# Shaping a Nanobody Against a DsrE Family Protein

Our target was a DsrE family protein from Actinomycetes. The site lay across helices and neighbouring loops, mixing hydrophobic and charged side chains.

The target sequence: MAHTAHGTPRTAVLFALFGAPHQNDMLLSALRLAQAVLDRGARVAFWTCGDSTHLTRTGVGGELPRNYADWDRAYPSTARVIGDLMADHPGLIDWYVCHFCAEARGAADQIPEVRTRQPFLFMNHVRAADQALVMGRF

The starting nanobody: QLQLVESGGGLVQAGGSMRLSCAASGFISRYVMGWHRQAPGKQRELVAKIVGVNKIYDDSVKGRFTISRDNTKNTVYLQMNSLKVEDTAVYYCAARSRELFVPEAYWGQGTQVTVSS

The two are predicted to dock like this:
Amino acid sequence: MAHTAHGTPRTAVLFALFGAPHQNDMLLSALRLAQAVLDRGARVAFWTCGDSTHLTRTGVGGELPRNYADWDRAYPSTARVIGDLMADHPGLIDWYVCHFCAEARGAADQIPEVRTRQPFLFMNHVRAADQALVMGRF
Amino acid sequence: QLQLVESGGGLVQAGGSMRLSCAASGFISRYVMGWHRQAPGKQRELVAKIVGVNKIYDDSVKGRFTISRDNTKNTVYLQMNSLKVEDTAVYYCAARSRELFVPEAYWGQGTQVTVSS
Repeated sequence: MAHTAHGTPRTAVLFALFGAPHQNDMLLSALRLAQAVLDRGARVAFWTCGDSTHLTRTGVGGELPRNYADWDRAYPSTARVIGDLMADHPGLIDWYVCHFCAEARGAADQIPEVRTRQPFLFMNHVRAADQALVMGRF
Repeated sequence: QLQLVESGGGLVQAGGSMRLSCAASGFISRYVMGWHRQAPGKQRELVAKIVGVNKIYDDSVKGRFTISRDNTKNTVYLQMNSLKVEDTAVYYCAARSRELFVPEAYWGQGTQVTVSS
């Protein structure tokens, strides 16, 4: 696995996700684009900041809470979907969570597949990627 | 609805080879396709799966089993070589939707593989 001089794994694309965890169109788009890159056997990285750090919490469980109109159907949580995607592409996805944002938002409980990083390391990941896509909402 | 039909199972001597096929009623390119097996009294376990160009195998079958697919025929295969008695199980073809946040999975009826010593 190729690395930069600072030991950061090289990737084809970095997806930097900022903003609220319920932004399914943004997350869905990022994951679908990642699937296309991964299907070519290329590596990707994710960096989550702000409320996006909730996407990979253990506290969300494997399924979303049941809703009244669709009680009999279990929908996978974001953490389950992301974990499954990582398991489908072993060694090809690095998922990073900003430590500062996660601590500040009560999102320190992260699934074991992801890595927590201090925010000052973000640019190392940008430099390690062929392309960086920064996606967020205010 | 995706329907899956397994074929190719049967009785084989230890050390032998067998090829399982799974014919799908629709396009398989949009699914994670896989093979699972269940021995009597045991939990169903993943044997192999194929996602895009990636093939993932359970450690117990690496080097002996090969998963492959033909998207034009909507068919997935499991080539099983160097079969052992412990490979005896009902083998199931499975498809999991690659549509994110969609809890759809489809299973075939299963095909018996029996490996005799």

Every structure and outcome here was computed, and none was measured. Numbering runs sequentially along each chain, without an antibody scheme.

At the start, the binder's CDR2 loop met target D88, H89 and P90, while CDR3 reached from that same D88 to the target helix spanning L27 to D39. We compared each mutant with the best design so far, which I'll call the reference.

## 1. K49N, R96K, R98K and F101Y

The first mutant tried K49N in CDR2 with R96K, R98K and F101Y in CDR3, and modelled binding dropped. Both new lysines kept their salt bridges, but binder positions 49 and 51 lost contact with target D88. The ring at 101 traded target L27 and T78 for L28, and binder V53 gained contacts with target D39 and R40. Losing the K49 salt bridge may have hurt, though no change was isolated.

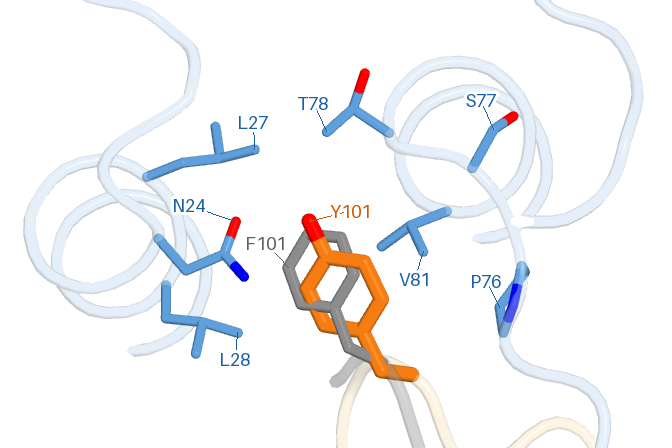
F101Y, old side chain gray and new orange, with target residues including L27, L28, T78 and V81 in blue. Here and below, any dashes link polar atoms that lie close in one sampled model; the text counts only contacts that most of the models share.

## 2. P103R

P103R, in CDR3, was likely a wash. The proline had rested against target R73, Y75 and P76. Arginine instead paired with target D84 but approached target R80, so attraction and repulsion may have cancelled. The reference stayed.

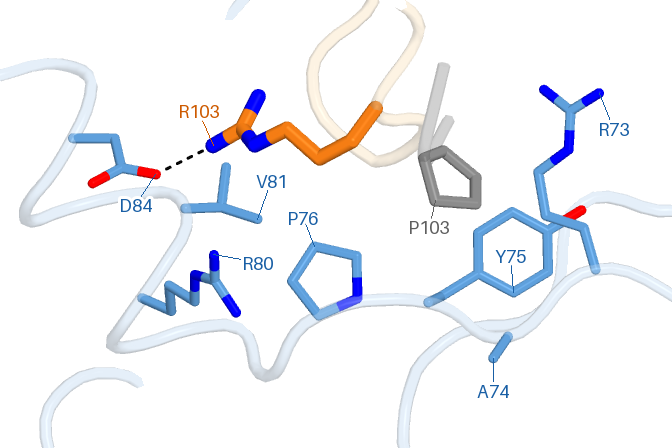
P103R beside target R73, Y75, P76, R80 and D84.

## 3. L100P

According to the prediction, the CDR3 mutant L100P bound better, and it became the reference. Leucine had touched target L28, L31, R32, Q35 and V81. Proline kept only L28 and L31, but binder R98 gained a further hydrogen bond to target Q35. Proline restricts the backbone, so perhaps it settled the loop into a useful shape.

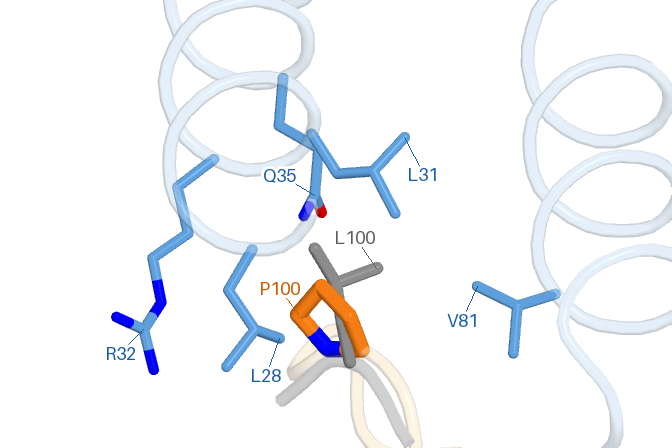
L100P among target L28, L31, R32, Q35 and V81.

## 4. V53I

With V53I in CDR2, the complex was expected to be about as stable as before. Valine had grazed target L38, D39 and G41, while isoleucine sat against G41. That extra carbon apparently added little, and the reference kept valine.

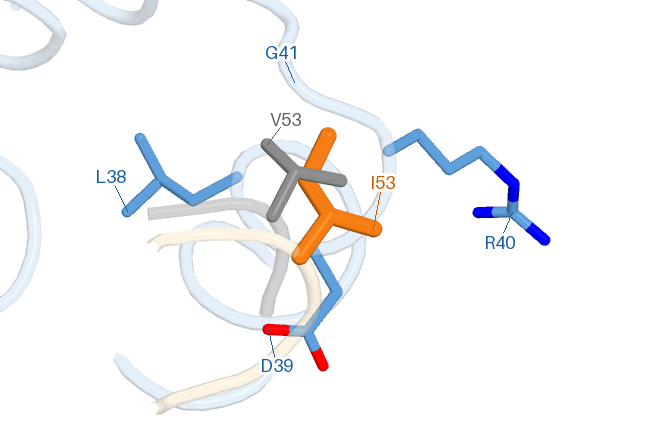
V53I near target L38, D39, R40 and G41.

## 5. V51H

This mutant tried V51H in CDR2, and modelled binding fell sharply. Valine had nestled against target D88 and H89; with histidine, the binder could not be placed reliably. My inference is that the larger, polar ring did not fit.

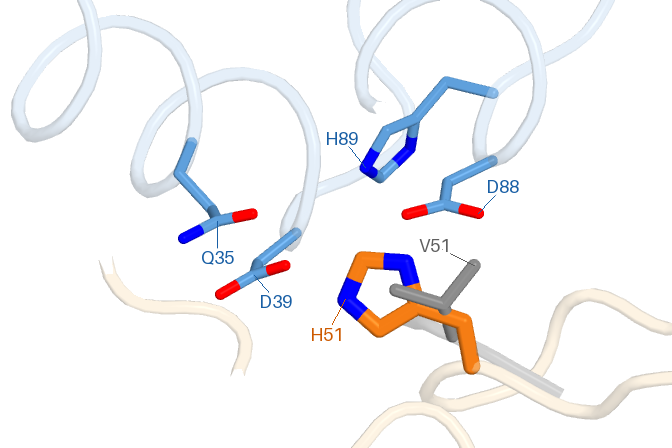
V51H with target Q35, D39, D88 and H89.

## 6. E99D

E99D, in CDR3, was likely a setback. Both acids formed a salt bridge with target R32, and binder I56 even gained contact with target D88. The contacts therefore don't explain the loss.

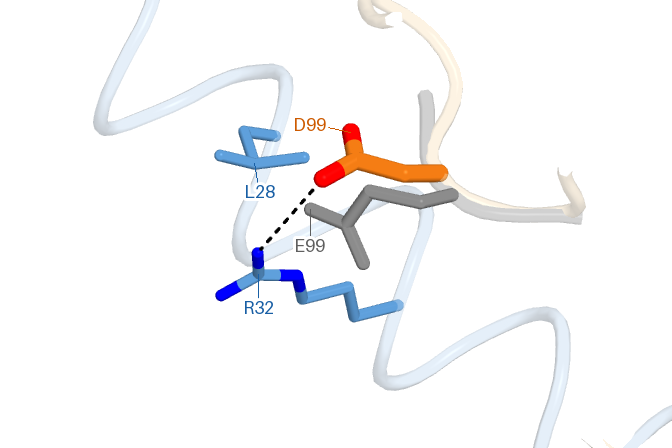
E99D beside target L28 and R32.

## 7. S29T, V51A, V53I and A105E

With S29T, V51A, V53I and A105E together, the prediction was better binding, and all four entered the reference. Binder positions 29, in CDR1, and 105, in CDR3, made no lasting contact before or after. In CDR2, A51 kept target D88 but released H89, and I53 met target G41. Binder I56 gained target D88, and binder P100 gained target R32. V53I alone had made little difference, and we cannot credit any single change.

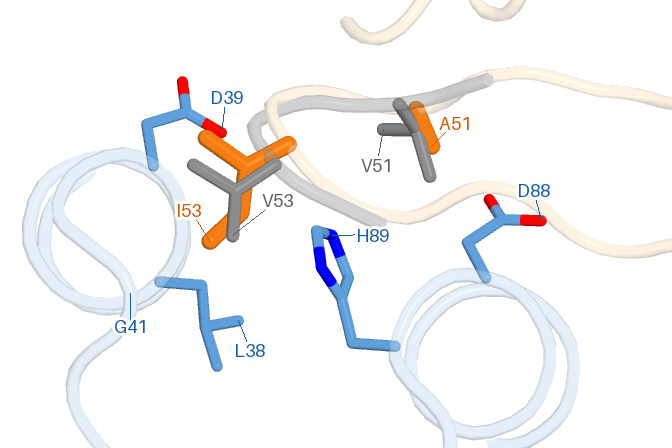
V53I and V51A with target L38, D39, G41, D88 and H89.

## 8. R98L

Given R98L in CDR3, the complex was predicted to be far less stable. Arginine had hydrogen-bonded to target Q35 and formed a salt bridge with target D39. Leucine left no trustworthy binding arrangement, plausibly because its side chain offered neither charge nor hydrogen bonds.

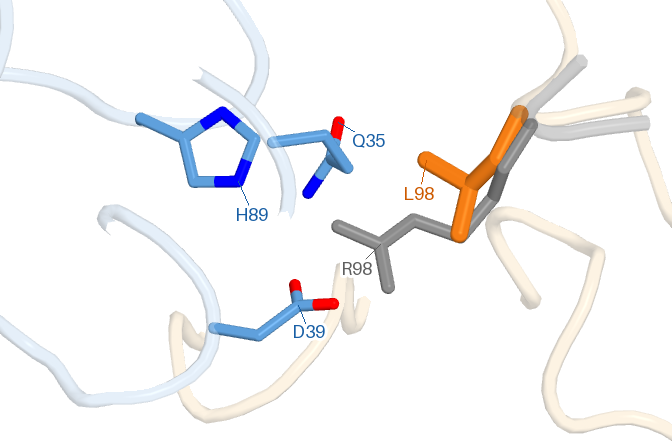
R98L near target Q35, D39 and H89.

## 9. P100L

Next came P100L, restoring the original CDR3 residue, and computed binding dropped. Leucine kept proline's contacts and added target V81, while binder F101 gained target L28. But binder R98 lost its extra hydrogen bond to target Q35. Notice how this mirrored mutant 3, suggesting that loop geometry mattered more than added packing.

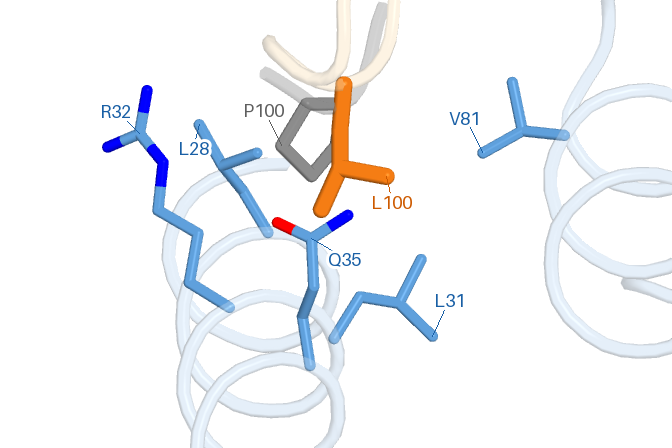
P100L among target L28, L31, R32, Q35 and V81.

## 10. N54D, R96K, E99G and P103H

N54D in CDR2, with R96K, E99G and P103H in CDR3, was likely a major setback. The old residues had supplied a hydrogen bond to target H89, salt bridges to target D88 and R32, and packing against target R73 and Y75. The mutant had no dependable placement, so the blame could not be divided.

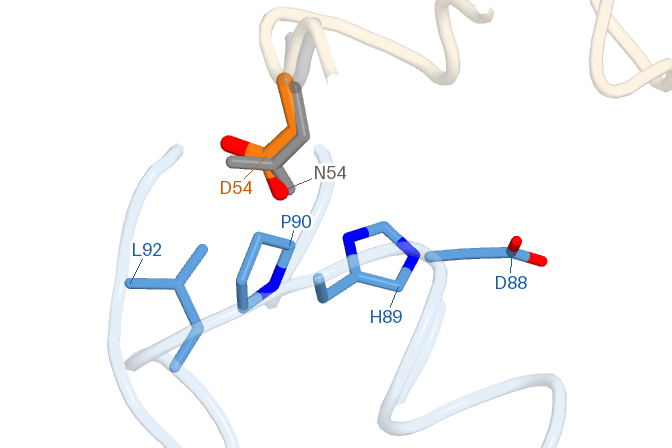
N54D, overlaid on the earlier design's pose, with target D88, H89, P90 and L92.

## 11. E99D

According to the prediction, E99D, now made on the newer reference, again bound worse. The salt bridge from CDR3 to target R32 survived once more. Perhaps the shorter aspartate reached it less comfortably, though the contacts did not show why.

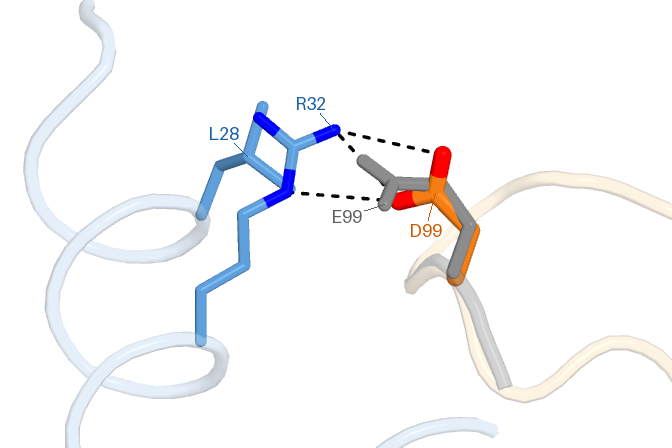
E99D with target L28 and R32.

## 12. F101K

Once the binder acquired F101K in CDR3, the complex was expected to be much less stable. Phenylalanine had lain against target L27, T78 and V81, whereas lysine gave no convincing pose. Burying a charge on that largely nonpolar patch was probably costly.

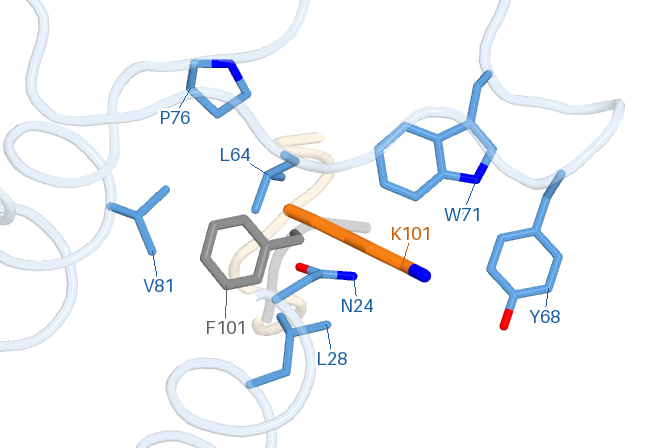
F101K with target residues including L28, Y68, W71 and V81.

## 13. G52R

This mutant tried G52R in CDR2, and modelled binding weakened. Glycine had only brushed target D39. Arginine leaned on it without forming a salt bridge, and binder A51 lost target D88. The added bulk may have displaced the loop.

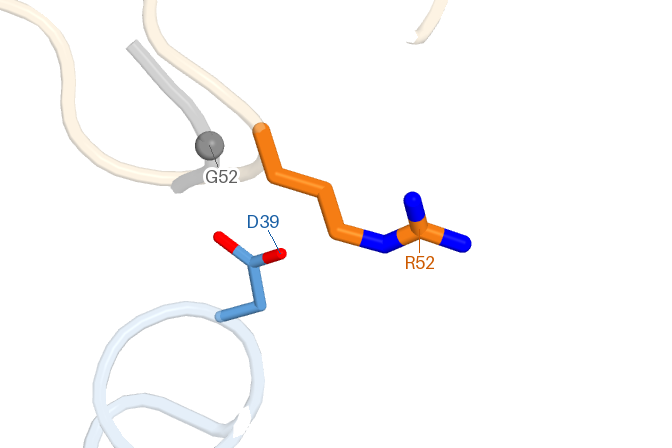
G52R beside target D39.

## 14. V102E

V102E, in CDR3, likely made no real difference. Valine had no persistent contact, and glutamate formed a salt bridge with target R73. Such pairs can gain little when water competes for both charges, which may have applied here. The change was not kept.

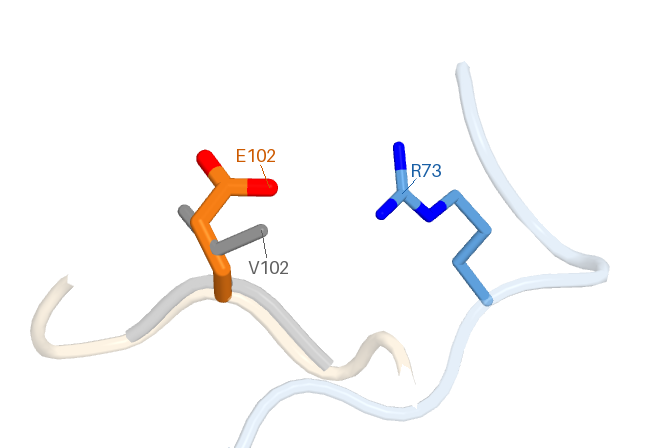
V102E beside target R73.

## 15. I56V

The prediction had the CDR2 mutant I56V binding better, and it became the reference. Isoleucine had touched target D88 and P90. Valine kept P90, while binder V32, in CDR1, gained contact with target D88. Trimming one carbon may have let the binder sit closer.

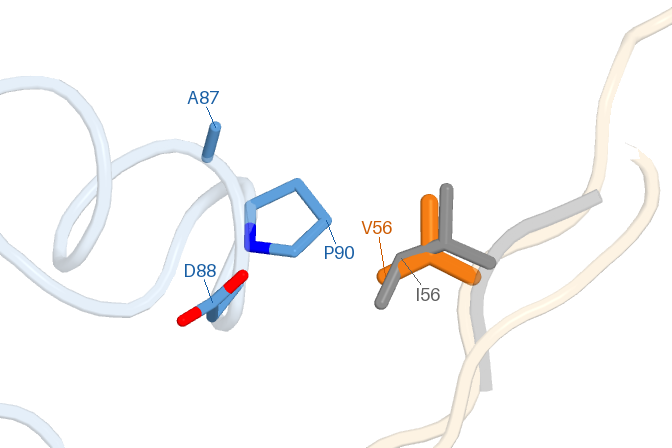
I56V near target A87, D88 and P90.

## 16. K49W, G52Y, P100I and F101I

With K49W and G52Y in CDR2, plus P100I and F101I in CDR3, the modelled complex was far less stable. No reliable pose emerged. The changes removed a charge paired with target D88, added bulk near target D39, and replaced both rings lying against target L27, L28 and L31. Any of these could have contributed.

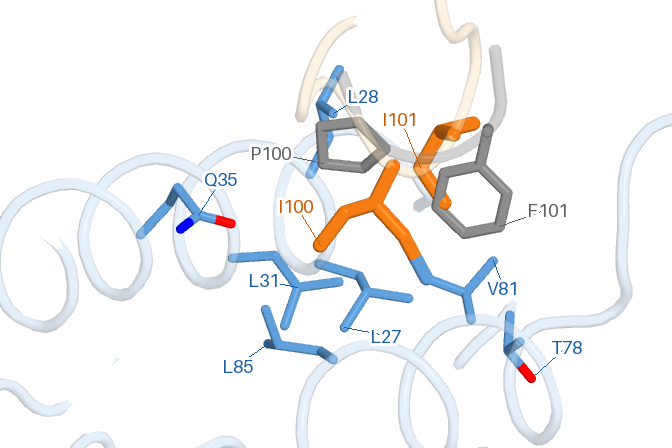
F101I and P100I with target residues including L27, L28, L31 and V81.

## 17. R96L

This mutant tried R96L in CDR3, and predicted binding fell steeply. Arginine had formed a salt bridge with target D88, while leucine found no steady partner. Binder R98 also lost a hydrogen bond to target Q35, suggesting that the bridge helped position the loop.

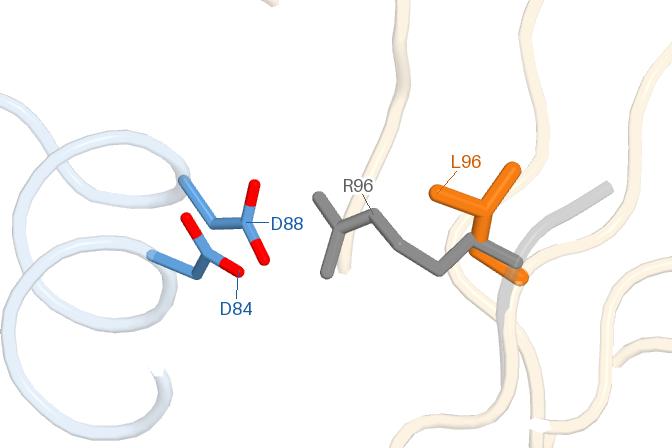
R96L near target D84 and D88.

## The resulting design

The best design overall was mutant 15, carrying S29T, V51A, V53I, I56V, L100P and A105E. It was predicted to bind far better than the start, though confidence in its interface was only moderate.

Its sequence: QLQLVESGGGLVQAGGSMRLSCAASGFITRYVMGWHRQAPGKQRELVAKIAGINKVYDDSVKGRFTISRDNTKNTVYLQMNSLKVEDTAVYYCAARSREPFVPEEYWGQGTQVTVSS

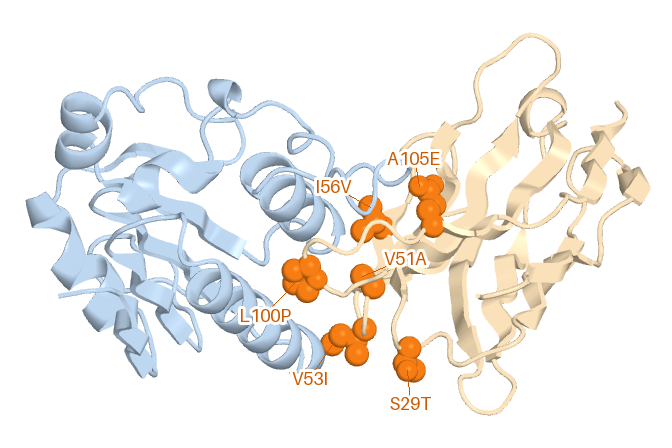
The whole final complex, target pale blue and binder pale orange, with side chains that differ from the start as orange spheres.

So what did this target want? The predictions favored complementary charges: binder K49 and R96 at target D88, binder R98 at target D39 and Q35, and binder E99, in preference to aspartate, at target R32. The case for K49 was less direct, since it never changed alone.

On the hydrophobic patch, they favored proline at binder position 100 and phenylalanine at 101. In CDR2, they favored compact residues: alanine or valine at 51, glycine at 52 and valine at 56, with binder N54 hydrogen-bonding to target H89.

They argued against leucine at binder positions 96 and 98, lysine at 101, and bulk at 51 or 52. New salt bridges from 102 or 103 brought no predicted gain, so an added contact alone was a poor guide to a better design.